The binder in this study, a 113-residue nanobody, covers a patch of alpha-amylase where several beta strands lie side by side. Hydrophobic side chains fill much of the patch, with charged residues and loops around its edge.

Target sequence: MVSLFQTGDNGSNQVAFGRGNRGFIIINNDDWALSSTLQTGLPAGTYCDVISGDKVNGNCTGLKVNVGSDGKAHFCISNSAEDPFIAIHADSKL

Starting nanobody: DVQLQASGGGSVQAGGSLRLSCVASQNTKRILASGWYRQVPGSQRERVALIMDPITLYAGSVEGRFTISRDNAKNSIYLQMNNLKPEDSAVYYCRAIIHSTYWGQGTQVTVSS

Co-folded model of the target and the binder:
């Protein structure tokens, strides 16, 4: 497991983790919005967020996350979201 | 797909303890994150605890009283609930996040004063 990102005065409230080249999860448990570009460790491509939806028939029913050729993706997560997570997985890549 | 079976709920007096268990049908080592949520009828489901080894997160109302853990040898996720209060009464659901999100069927916790 690779811990990629922590922010805030208490260090753990906006947190992201990679699971090698298999998955990446990011959580906004803070009282301000998360907007950051992070190294995901995943191959380039478009991934379906498995929190907001699923991959169905080659499309995402929820949010899409674009991972660039450098392995980075940009994440925006509101601090007021009911489920303030984004999670992507190799098996939910378009 | 992954199936989650939640158990360990029941009735207990205030100040008591319960341990909830959630058994996954597949290897828990592949889980990105697991958690316990609770719901009172007529309200939205509330996140109680989340585990993403090595990080755990808790709702403020349960911090210091509840402990989430995972035993990969038993494909299980646990919630130890101590010093229970009537406001902890709810249906508790376990959750696993892998290539999709999966929910258990729920287990009822009732705390009487």

Each chain is numbered sequentially, without an antibody numbering scheme. All structures and binding changes here are computed by a model, and none is measured. Each candidate makes one or more substitutions in the parent sequence, meaning the best design so far.

## Candidate 1: L57->I

Per the model, binding after L57->I moves neither up nor down appreciably. In the binder's CDR2, leucine and isoleucine both rest against target I27, so the position seems to tolerate a change of branching at constant size. A backbone hydrogen bond from binder M52 to target R19 disappears at no evident cost. The parent sequence stays.

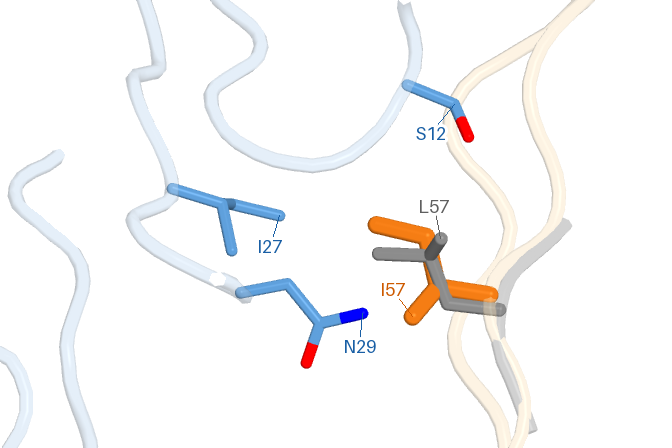
L57->I beside target S12, I27 and N29, with the old side chain gray, the new one orange and the target's residues blue. These views use one predicted model apiece and draw its polar contacts as dashes; the description keeps to bonds found in a majority of the models.

## Candidate 2: K29->S + I55->Y + S100->R

Introducing K29->S + I55->Y + S100->R increases the binder's predicted affinity. Position 29 in CDR1 has no stable contact before or after. In CDR2, Y55 keeps the isoleucine's contact with target F17, now pairing ring with ring. In CDR3, R100 gives up the serine's hydrogen bond to target D54 and only brushes it and V50.

Binder T101 gains a hydrogen bond to the backbone of target V50, while binder R47 and H99 lose theirs to target N29 and S92. No single substitution can take the credit, and all three enter the parent sequence.

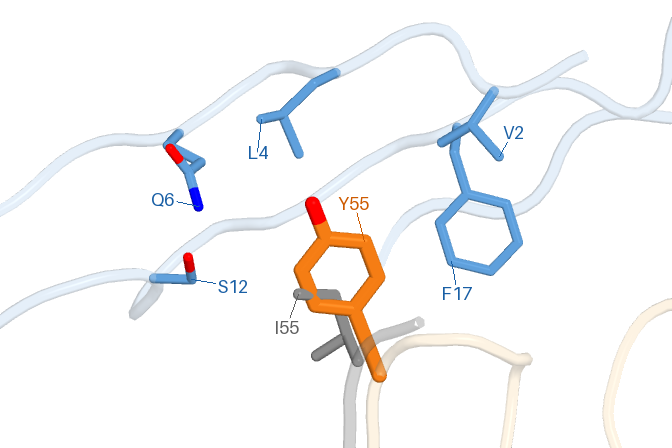
I55->Y with target F17 and nearby V2, L4, Q6 and S12.

## Candidate 3: H99->A

Adding H99->A should make binding weaker. This CDR3 histidine lies against target H89 and D91, whereas alanine reaches only H89, which probably leaves that edge less well covered. The salt bridge from binder R47 to target D83 also goes, and binder R70 comes close to the similarly charged target R19. H99 is kept.

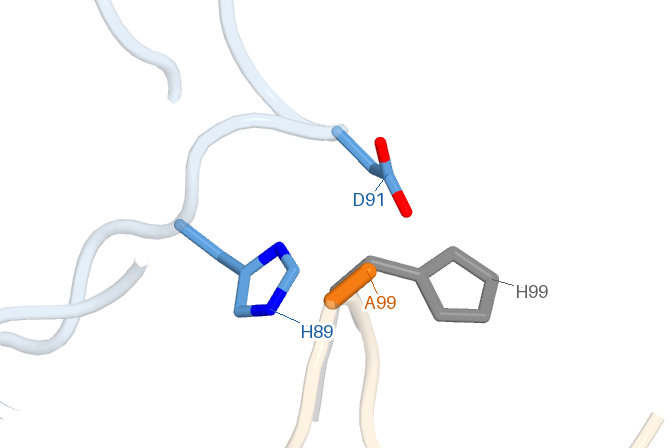
H99->A next to target H89 and D91.

## Candidate 4: T101->W

Introducing T101->W is expected to lower binding sharply. The CDR3 threonine hydrogen-bonds to the backbone of target V50, and with tryptophan the model cannot place the binder reliably. A bulky ring may be a poor substitute for a small polar group so close to the target's main chain. T101 stays.

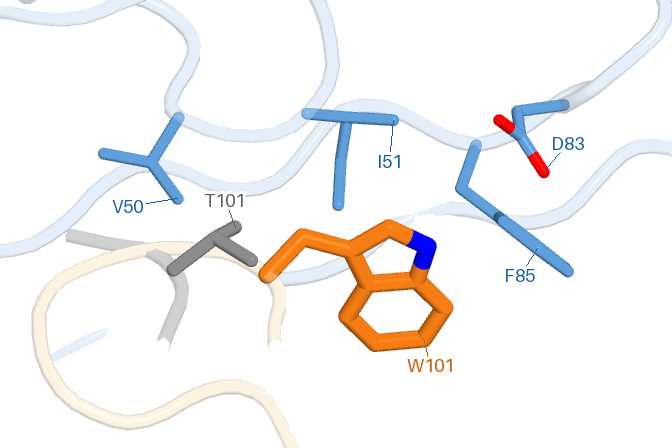
T101->W with target V50, I51, D83 and F85.

## Candidate 5: A33->S + L50->F + H99->A

The A33->S + L50->F + H99->A variant is predicted to bind far less strongly than the parent sequence. Beforehand, A33 in CDR1 grazes target I25, L50 in CDR2 sits against target F85, and H99 meets target H89 and D91. Afterwards there is no dependable arrangement to inspect. H99->A alone costs less, so the other substitutions probably add to the damage, though their shares are unknown. None is kept.

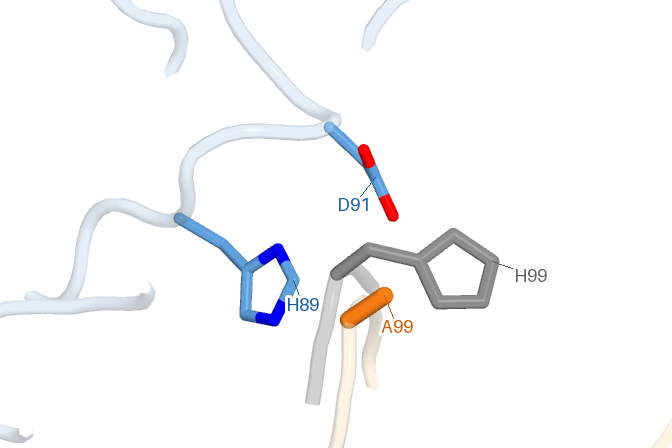
H99->A near target H89 and D91, with the variant laid onto the earlier design's pose.

## Candidate 6: L57->V

Per the model, binding after L57->V moves downward. The shorter CDR2 side chain leaves target I27 and touches target N29 instead. Binder R47 trades its salt bridge with target D83 for a hydrogen bond to N29, and binder T101 lets go of target V50. Since isoleucine is tolerated, valine may be too short to hold this arrangement. L57 remains.

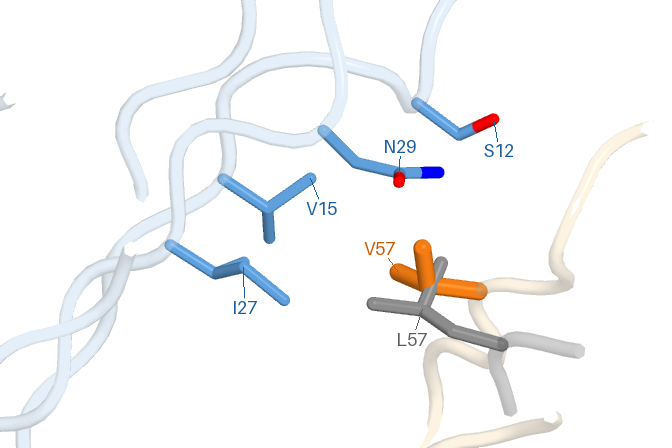
L57->V among target S12, V15, I27 and N29.

## Candidate 7: L32->W + I97->Q + R100->Y

Introducing L32->W + I97->Q + R100->Y greatly decreases predicted affinity. In the parent sequence, L32 in CDR1 nestles against target R19, G23 and H89. In CDR3, I97 covers target I51 and F85, and R100 skims target V50 and D54.

The variant has no trustworthy modelled position. Crowding at 32 and a polar amide on hydrophobic surface at 97 are plausible causes, but neither can be separated from the change at 100. All three are dropped.

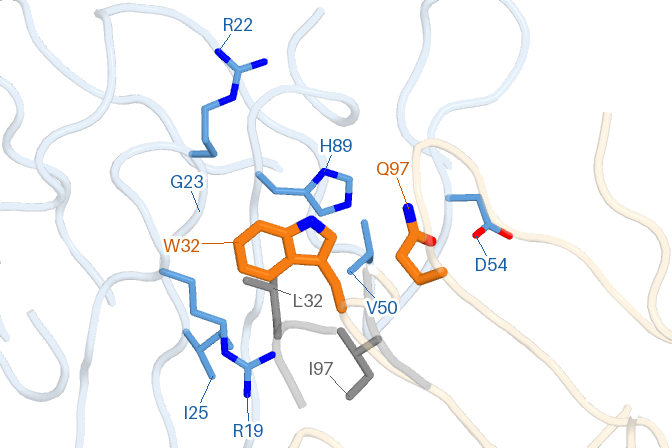
L32->W and I97->Q with target R19, G23, I25, V50 and H89 among the surrounding residues.

## Candidate 8: M52->Q

Adding M52->Q should make binding little different. The CDR2 methionine spans target F17, I25 and I27, while glutamine keeps F17 and picks up target M1. Binder Y55 takes over the contact with I27, binder Y37 meets target D83, and binder R95 hydrogen-bonds to the backbone of target I51. These gains may offset the losses, which include the salt bridge from binder R47 to target D83. M52 stays.

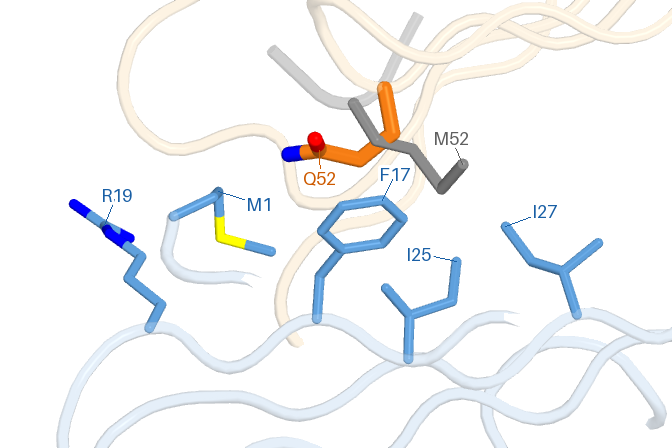
M52->Q with target M1, F17, R19, I25 and I27.

## Candidate 9: R100->G

Introducing R100->G is expected to lower binding. Arginine makes only glancing contact with target V50 and D54, and glycine retains just the touch on V50. Binder T101 and R47 also lose their links to target V50 and D83. Glycine may loosen CDR3, and it removes a positive charge near acidic D54. R100 is retained.

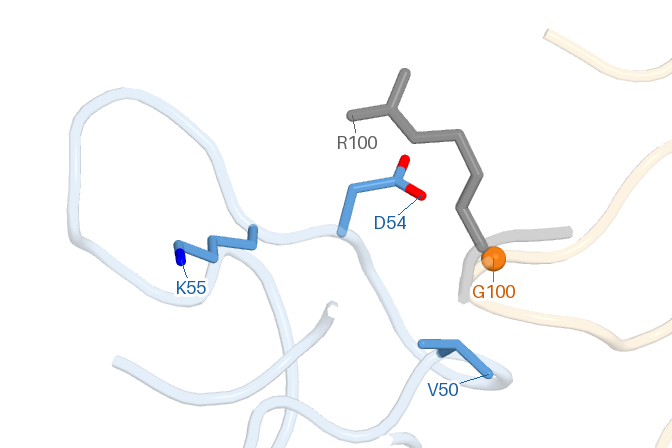
R100->G near target V50, D54 and K55.

## Candidate 10: D53->Y

The D53->Y variant is predicted to bind more strongly than the parent sequence. Both residues at this CDR2 position make a backbone hydrogen bond to target R19, so the direct contact does not explain the gain.

The loops may instead settle differently. Binder L32 gains a backbone hydrogen bond to R19 as binder M52 loses its own, and binder H99 recovers its backbone bond to target S92. Binder L57 leaves target I27, so that contact is evidently dispensable here. Y53 joins the parent sequence.

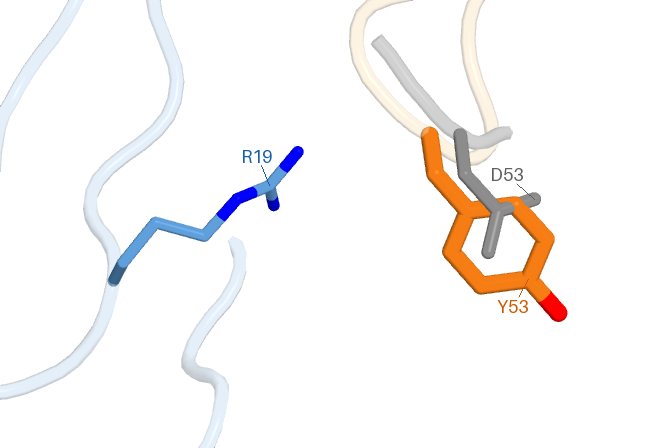
D53->Y beside target R19.

## Candidate 11: H99->A

Per the model, binding after H99->A moves steeply downward from the updated parent sequence. The histidine now combines its contacts on target H89 and D91 with the backbone bond to target S92. With alanine, no reliable complex emerges. The penalty is larger than before, perhaps because this arrangement leans more heavily on the histidine, which stays.

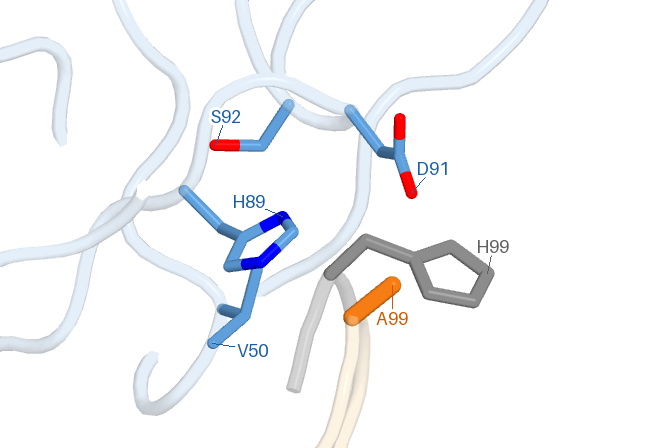
H99->A with target V50, H89, D91 and S92.

## Candidate 12: H99->R

Introducing H99->R greatly decreases predicted affinity. Arginine could in principle pair with target D91, yet the model finds no convincing placement to replace histidine's hold on target H89, D91 and S92. With both a shorter and a longer side chain faring badly, the compact ring seems to be what fits. The parent sequence is unchanged.

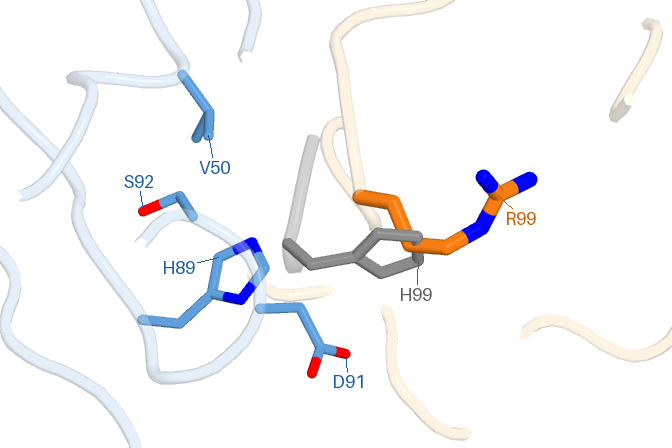
H99->R with target V50, H89, D91 and S92.

## Candidate 13: I98->F

Adding I98->F should leave binding about the same. Either side chain at this CDR3 position only brushes target V50 and H89, so the larger ring apparently finds nothing more to cover. I98 is kept.

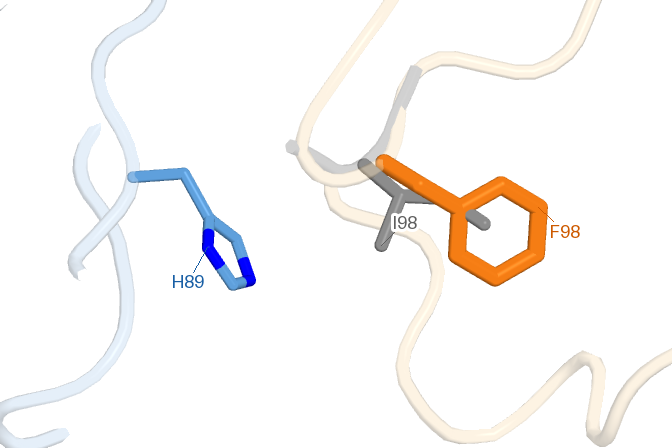
I98->F near target H89.

## Candidate 14: R95->G

Introducing R95->G is expected to lower binding drastically. At the base of CDR3, R95 forms a salt bridge with target D83, and without it the binder's position becomes uncertain. The charge pair is probably an anchor, although glycine could also destabilize the base of the loop. R95 stays.

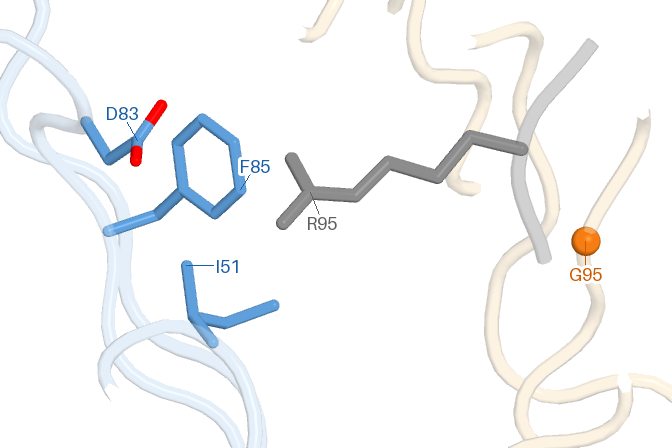
R95->G with target I51, D83 and F85.

## Candidate 15: R30->G

The R30->G variant is predicted to bind more strongly than the parent sequence. This CDR1 arginine just grazes target D91, and glycine just grazes target H89, so contacts explain little. In the starting design R30 lies near the positively charged target R22. Removing the charge, or letting the loop bend more freely, may therefore help. G30 is carried forward.

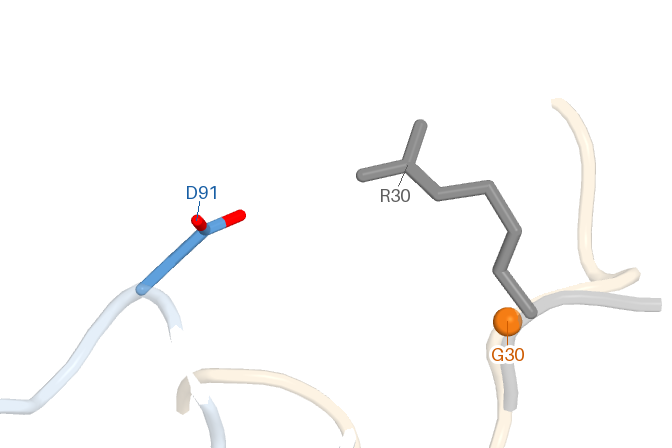
R30->G near target D91.

## Candidate 16: I97->T

Per the model, binding after I97->T moves far downward. In CDR3, isoleucine bridges target I25, I51 and F85, whereas threonine reaches only I51. A smaller, more polar side chain likely leaves this hydrophobic spot poorly filled, and a new hydrogen bond from binder Y37 to target D83 does not make up for it. I97 remains.

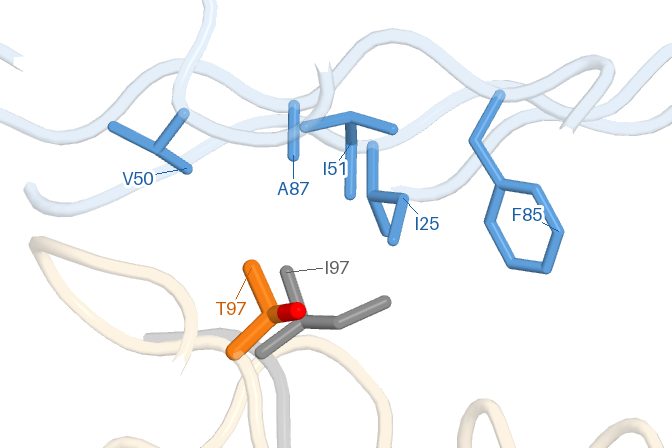
I97->T among target I25, V50, I51, F85 and A87.

## What the target asks of a binder

The best design is candidate 15, which carries K29->S + R30->G + D53->Y + I55->Y + S100->R. It is predicted to bind far better than the starting nanobody, and its interface is modelled with confidence.

Final nanobody: DVQLQASGGGSVQAGGSLRLSCVASQNTSGILASGWYRQVPGSQRERVALIMYPYTLYAGSVEGRFTISRDNAKNSIYLQMNNLKPEDSAVYYCRAIIHRTYWGQGTQVTVSS

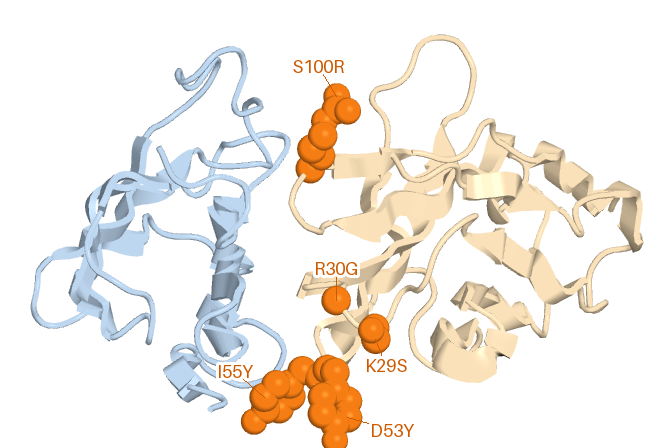
The whole final complex, with the target pale blue, the binder pale orange and the side chains that differ from the start as orange spheres.

The predictions favor hydrophobic cover across the target's strands, most clearly binder I97 over target I25, I51 and F85. Binder L32 lies on target R19, G23, I25 and H89, and binder R47 and L50 flank target F85. Binder M52, P54 and Y55 gather around target F17, although position 52 also accepts glutamine.

Around that core, the model prefers specific polar partners in CDR3: R95 for target D83, H99 for target H89, D91 and S92, and T101 for the backbone of target V50. Binder R100 ends in a salt bridge with target D54. The backbones of binder L32 and Y53 hold target R19, and the predictions favor tyrosine over aspartate at 53 and glycine over arginine at 30.

The substitutions to avoid, by these predictions, are a small polar residue at 97, alanine or arginine at 99, glycine at 95 or 100, tryptophan at 101 and valine at 57. Isoleucine at 57 and phenylalanine at 98 are tolerated but bring no expected gain.